The target was the ssDNA binding protein Ssb3 from Eurotiales.

Target sequence: MSLQTPRILPAHLHAFHPSSGSSSHTVRILGTVSALRGDTATLTCGNNGDVTLILKSDSHLQMGRVVEVVGKVAELEGGQGLGIRVLATTDWGNPADCDYKIYENVVEVTHKLKPIFYDSNE

Starting nanobody, numbered sequentially along the chain: EVQLVESGGGVVQPGGSLRLSCAASGFTFSSYYMYWYRQAAGIERELIATIDRNGNTDYVDSVKGRFTISRDNSENTMYLQMNSLRAEDTGLYYCARRDQGPYGKAYWGQGTLVTVSS

The predicted pose of the binder on its target:
Amino acid sequence: MSLQTPRILPAHLHAFHPSSGSSSHTVRILGTVSALRGDTATLTCGNNGDVTLILKSDSHLQMGRVVEVVGKVAELEGGQGLGIRVLATTDWGNPADCDYKIYENVVEVTHKLKPIFYDSNE
Amino acid sequence: EVQLVESGGGVVQPGGSLRLSCAASGFTFSSYYMYWYRQAAGIERELIATIDRNGNTDYVDSVKGRFTISRDNSENTMYLQMNSLRAEDTGLYYCARRDQGPYGKAYWGQGTLVTVSS
């Protein structure tokens, strides 16, 4: 239970890069689908930037829906930085029914209590 | 000094059409994704359409088939053509630049009011 996939915001992606020394690069992130391009999508995360999603062939994302994504942090093609290779998605509904500030607070509290996120207390 | 100025809002009857414009300055317009959002009274600002650097578009289901986002990079202007307008389309319409990536910033215009009433 306490070893579940960590919830993140976009700025946290670098801490889960396969080359970062982390033992896990699977993350969970909440956001709104703001662009769809065949095998990729853009997930906007409130006022915290966005993340490129690398989709599987069976992905069924809808524009404007709030989704929770579980996936593995990966480098994007062409030096475009980091994205998430999607493993699973859960549709949370319309943005009007979701208080993203609550999610931001959960992520913030979780990372302060689990120092393996940014600050590796060794 | 990124500036985004929306225009073209007004009062229109249901079934009518309206074309919004977003004049951009202070940045290389052609290099950025651009977005339209709207906000009805008492509701969070919601995304309705996206256009990428190459002109590819995405729409939320509630406007798909009725609204068309476009851009003219030579005029540094984005447009929203709204057809078959409904009362629920009433709201303040914002254009936005949201920079791609985990550290991207969002820049907003002041909004233009669209009222759909009989």

All structures and binding outcomes described here were computed, and none was measured.

## Step 1: G101E

G101E, in the binder's CDR3, underperformed the starting design in silico. It put a negatively charged side chain on a flexible glycine position. Neither version could be placed reliably on the target, so no contact explained the result.

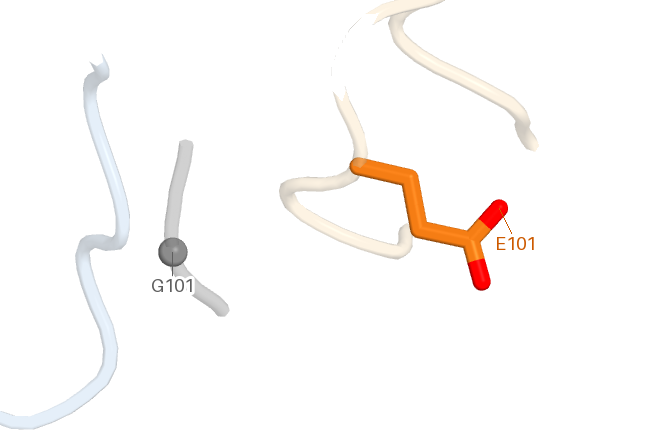
G101E with the old binder laid onto the new pose, old side chain gray and new orange, with no target residue (blue in close-ups) near enough to draw. Dashes in these pictures mark polar contacts in a single prediction; the text goes by what most predictions agree on, which may be fewer bonds.

## Step 2: D58L

D58L, in CDR2, was predicted to diminish binding. An acidic side chain became hydrophobic, but with the pose uncertain both before and after, the cause could not be traced. The starting sequence remained the working design.

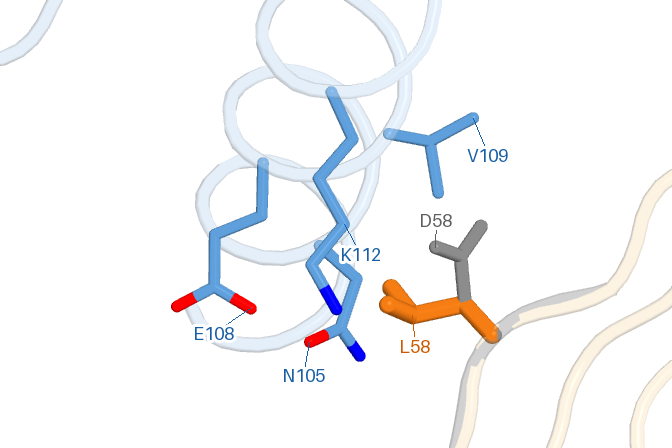
D58L near target N105, E108, V109 and K112, with the old binder laid onto the new pose.

## Step 3: G104A

The CDR3 substitution G104A was predicted to be deleterious and was dropped. Alanine adds a methyl group and restricts the backbone, though without a dependable pose neither effect could be blamed.

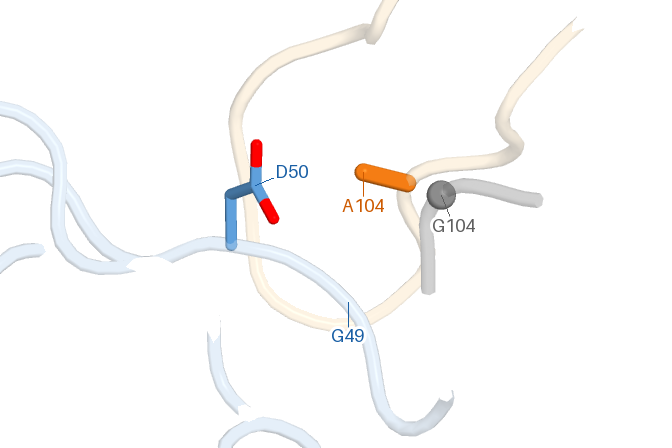
G104A with target G49 and D50.

## Step 4: Y35R

Y35R, in CDR1, outperformed the starting sequence in silico and became the working design. The nanobody now had a defined pose, in which R35 formed a salt bridge with target D50 and hydrogen bonds to target S34 and T44. All three are strand residues, and their carboxylate and hydroxyls probably suited arginine, which offers a positive charge and several hydrogen-bond donors where tyrosine offers a neutral phenol.

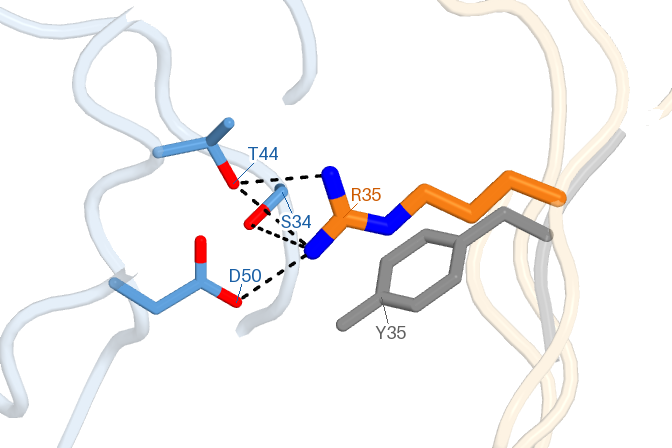
Y35R with target S34, T44 and D50.

## Step 5: D58N

D58N was predicted to diminish binding sharply. Binder D58 had rested against target A35 and M63 and formed a salt bridge with target R37; with asparagine, the pose became uncertain. Because the two side chains are similar in size, the charge was probably what mattered in this CDR2 setting.

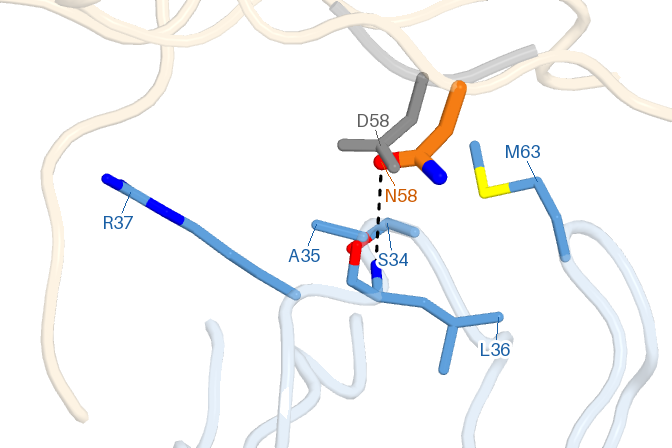
D58N with target A35, L36, R37 and M63.

## Step 6: R35Y, D58N, Q100A

Together, R35Y, D58N and Q100A underperformed by a wide margin in silico. The first two removed the charges paired with target D50 and R37, and no reliable pose remained. Binder Q100, in CDR3, had made no lasting contact, so the lost salt bridges were the likelier cause, although the effects were not separated.

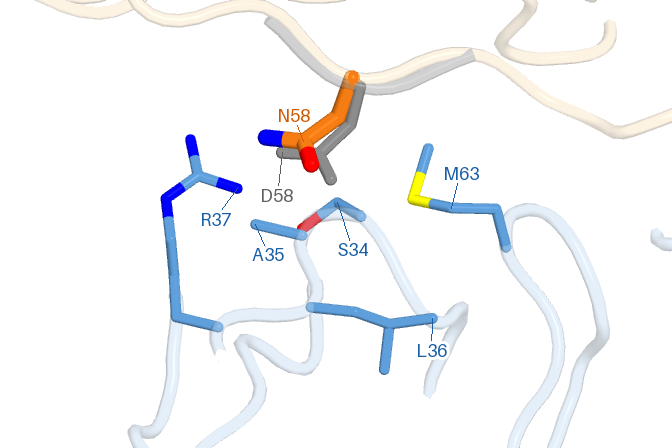
D58N with target A35, R37 and M63, the variant laid onto the earlier pose.

## Step 7: G101L

G101L was predicted to be strongly deleterious. In the working design, G101 shared a main-chain hydrogen bond with the backbone of target D50, whereas the leucine variant had no settled placement. A bulky side chain may have been hard to accommodate where the two backbones met.

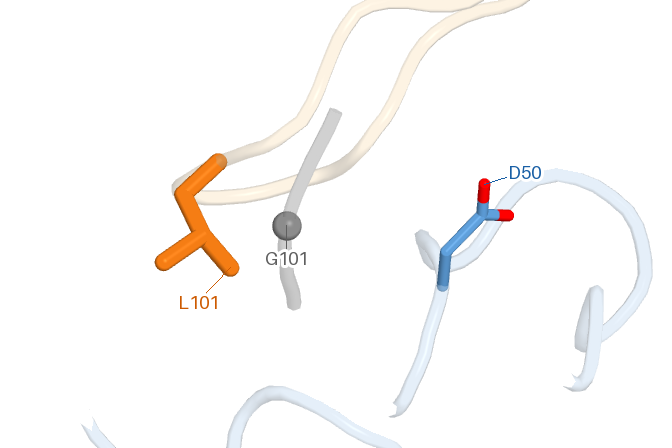
G101L with target D50, the variant laid onto the earlier pose.

## Step 8: R98L

A large drop in predicted binding followed R98L in CDR3. The arginine had formed a salt bridge with target D50 and hydrogen bonds to the backbone of target G46 and G49. Leucine's side chain can do neither, which plausibly explained why the pose was no longer well defined.

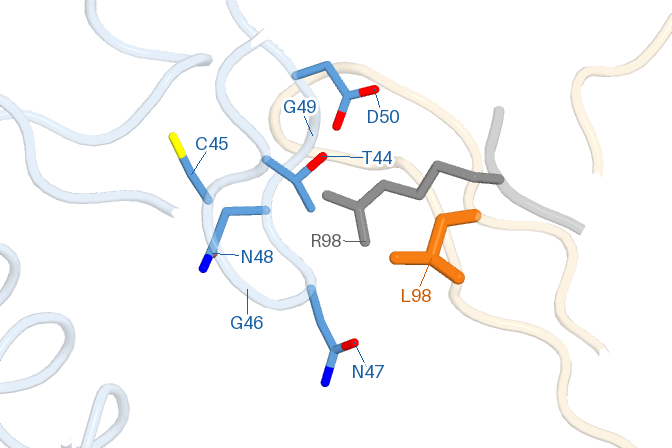
R98L with target G46, G49 and D50, the variant laid onto the earlier pose.

## Step 9: G104Y

G104Y greatly underperformed the working design in silico. Binder G104 had only grazed target G49, yet tyrosine left the complex without a trustworthy pose. The glycine's value may have lain in its small size or backbone freedom.

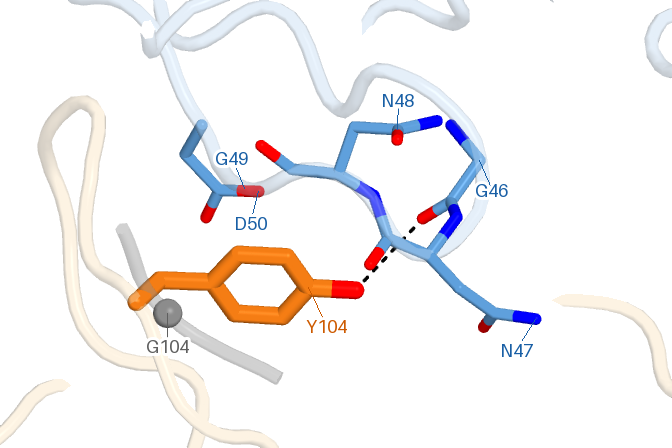
G104Y with target residues G46 through D50.

## Step 10: G104M

G104M was also predicted to diminish binding severely. The glancing contact with target G49 again gave way to an uncertain placement. Since flexible methionine failed as the rigid ring had, this part of CDR3 seemed to tolerate added bulk poorly.

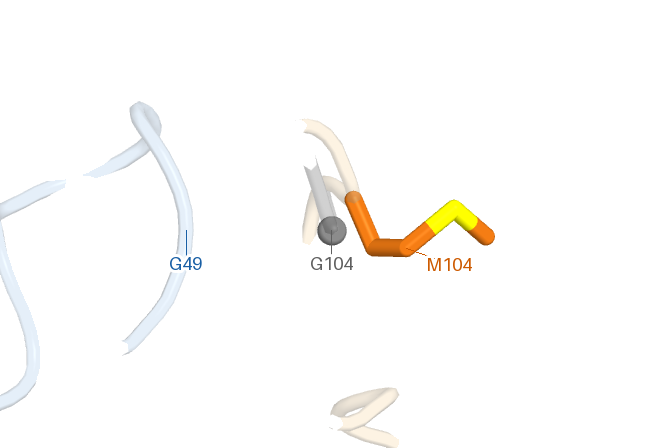
G104M with target G49.

## Step 11: Y33N, D58L, P102V

The combination of Y33N, D58L and P102V was predicted to be highly deleterious. It altered contacts in all three CDRs: the hydrogen bond from Y33 to target D50, the salt bridge and packing of D58 around target R37, and the fit of P102 against the target's helical P10 and L13. The pose became unreliable, and no single substitution could be held responsible.

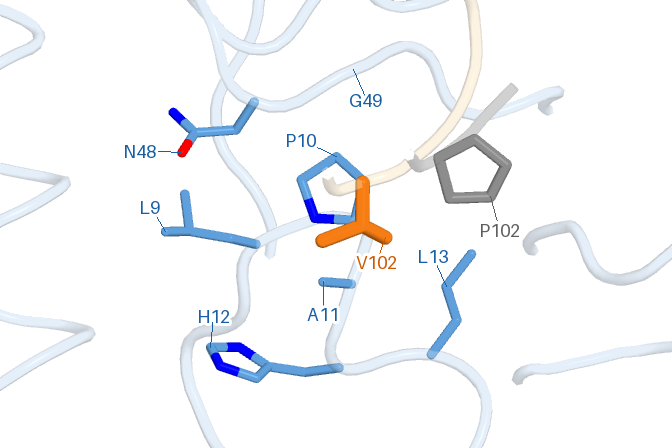
P102V with target P10, A11 and L13, the variant laid onto the earlier pose.

## Step 12: Y103I

With Y103I, in CDR3, the design underperformed markedly in silico. The tyrosine had lain against A11 in a target helix, and the isoleucine variant could not be positioned with confidence. A broad ring may have covered that small hydrophobic residue better than a shorter, branched side chain could.

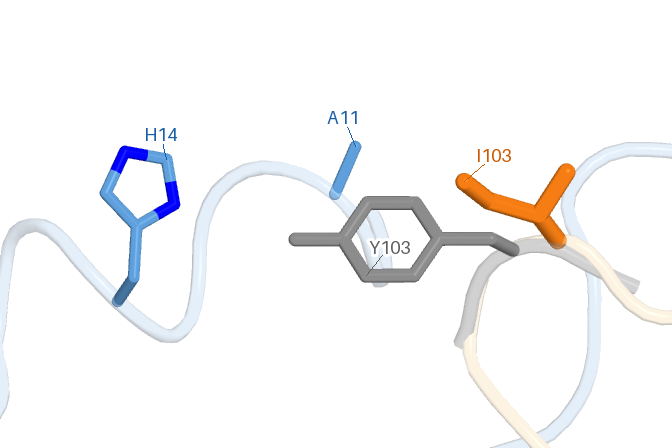
Y103I with target A11 and H14.

## Step 13: Y33F, R35K, D52Y

Y33F, R35K and D52Y were jointly predicted to diminish binding greatly. Phenylalanine lacked the hydroxyl for bonding to target D50, lysine offered a smaller head group to target S34, T44 and D50, and tyrosine could not replace the salt bridge from binder D52 to target R37. Any of these could have contributed to the loss of a defined pose.

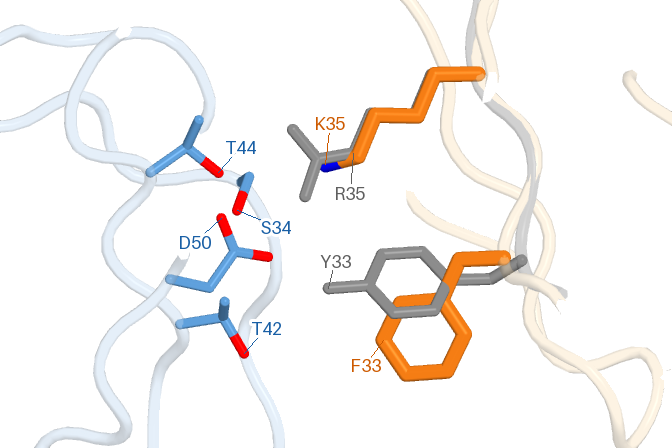
R35K and Y33F with target S34, T42, T44 and D50, the variant laid onto the earlier pose.

## Step 14: D99T

The prediction for D99T was strongly deleterious. Binder D99 had merely brushed target D50, so its contacts did not explain why the pose became uncertain. A role in shaping CDR3 was possible but not shown.

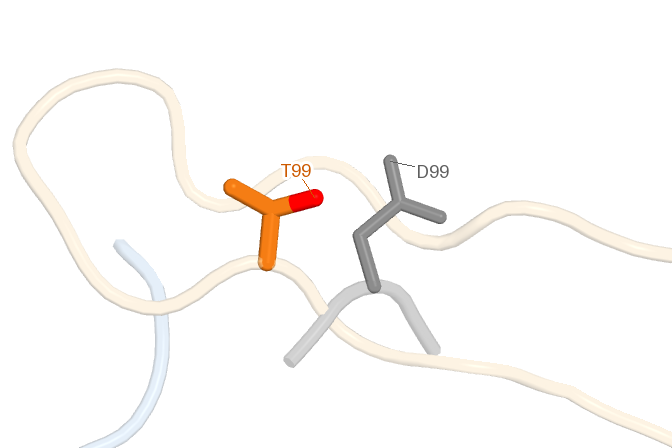
D99T, with no target residue near enough to draw.

## Step 15: R35G

R35G underperformed in silico. Glycine removed the side chain that linked target S34, T44 and D50, and the placement became doubtful, as it had been with tyrosine. This supported an anchoring role for the arginine. The working design still carried Y35R alone.

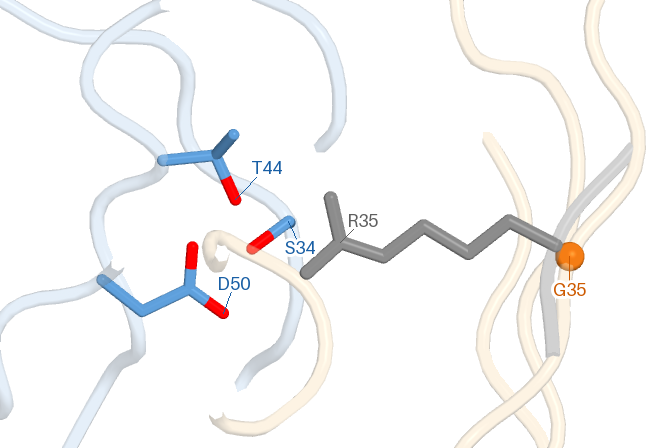
R35G with target S34, T44 and D50, the variant laid onto the earlier pose.

## Step 16: D58V, P102V, G104L

Predicted binding fell steeply with D58V, P102V and G104L. The binder lost an acid facing target R37 and the proline against target P10 and L13, while gaining bulk near target G49. No clear pose emerged, and the share of each substitution was unknown.

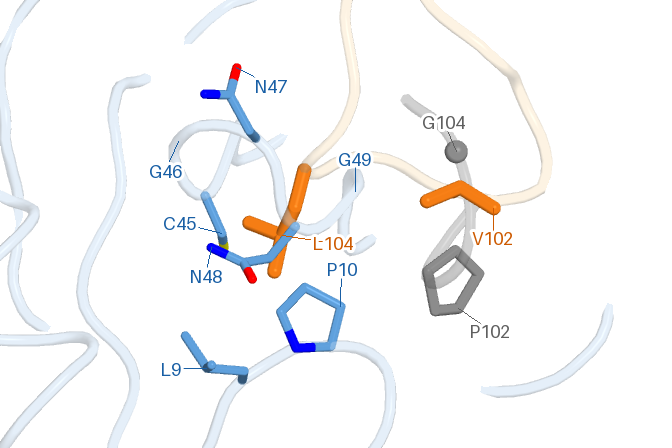
P102V and G104L with target L9, P10 and C45 through G49, the variant laid onto the earlier pose.

## Step 17: T50H, N56H, D58N

T50H, N56H and D58N, all in CDR2, were predicted to boost binding and entered the working design. At binder position 50, a hydrogen bond to the backbone of target S34 was exchanged for histidine packing against target A35. Where N56 had hardly reached target R37, H56 lay against it and hydrogen bonded to it. N58 gave up the salt bridge to that arginine but kept contact with target A35 and M63, and it now both touched target L36 and hydrogen bonded to its backbone. Binder R98 also gained packing against target D50.

D58N alone had been strongly deleterious in silico, so its effect appeared to depend on its neighbours. The histidines may have compensated for the missing charge by engaging the same target strand, but the credit belonged to the set.

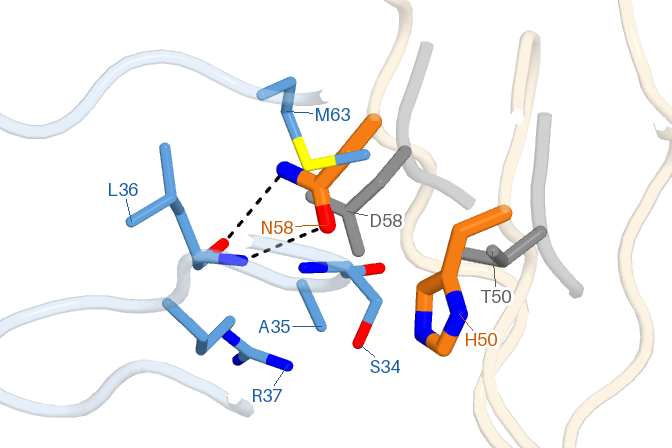
D58N and T50H with target S34, A35, L36, R37 and M63.

## Step 18: N54D

N54D outperformed the working design in silico and was kept. The CDR2 asparagine had made no consistent contact, whereas aspartate formed a salt bridge with target R37, joining binder D52. Adding charge with little change in shape probably accounted for the gain, which came despite binder R98 losing its packing against target G49.

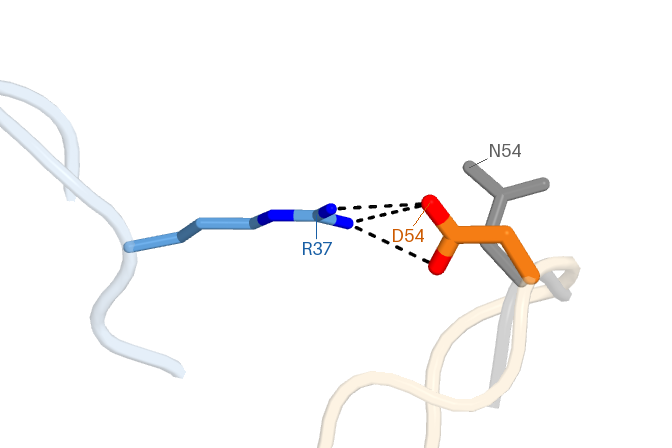
N54D with target R37.

## Step 19: D54E, D99I, G101T

D54E, D99I and G101T together were predicted to be strongly deleterious and were not retained. The contacts did not explain this: E54 still paired with target R37, I99 still skimmed target D50, and T101 kept the main-chain hydrogen bond to it. A longer acid or two branched residues in CDR3 might have strained the loops.

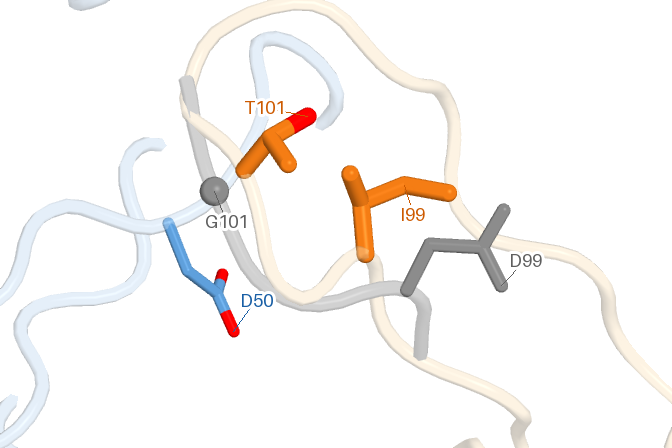
G101T and D99I with target D50.

## The best design and what the target wants

The best design came from step 18 and carried Y35R, T50H, N54D, N56H and D58N. It far outperformed the start in silico, although its modelled interface was only moderately confident.

Final sequence: EVQLVESGGGVVQPGGSLRLSCAASGFTFSSYYMRWYRQAAGIERELIAHIDRDGHTNYVDSVKGRFTISRDNSENTMYLQMNSLRAEDTGLYYCARRDQGPYGKAYWGQGTLVTVSS

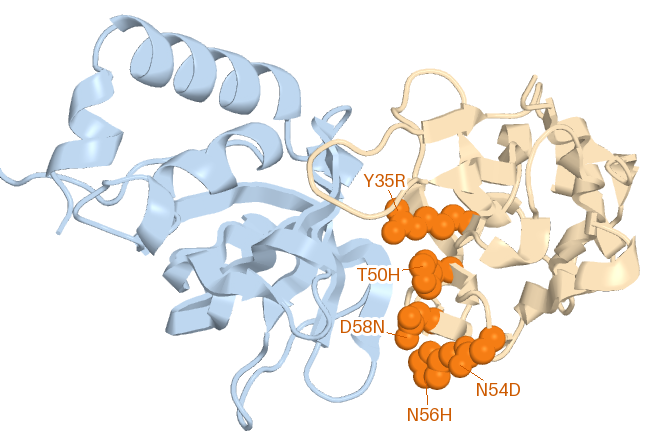
The whole final complex, target pale blue and binder pale orange, with side chains that differ from the start as orange spheres.

The predictions favored complementary charges at two target residues. Target D50 was best served by arginines at binder positions 35 and 98, the first also bonding to target S34 and T44, the second to the backbone of target G46. Target R37 was best served by aspartates at binder positions 52 and 54, with H56 alongside.

Around these pairs, the predictions favored close packing. Binder H50 and N58 covered target A35, with N58 also reaching target L36 and M63, while framework L47 and V60 met target S34 and M63, respectively. In CDR3, G101 bonded to the backbone of target D50, and the rings of P102 and Y103 lay against the target's helical P10, L13 and A11.

The predictions argued against replacing either arginine, enlarging binder G101 or G104, or making D99T or Y103I. They also disfavored removing the acid at binder position 58 on its own: asparagine was favored there only in company with the two histidines.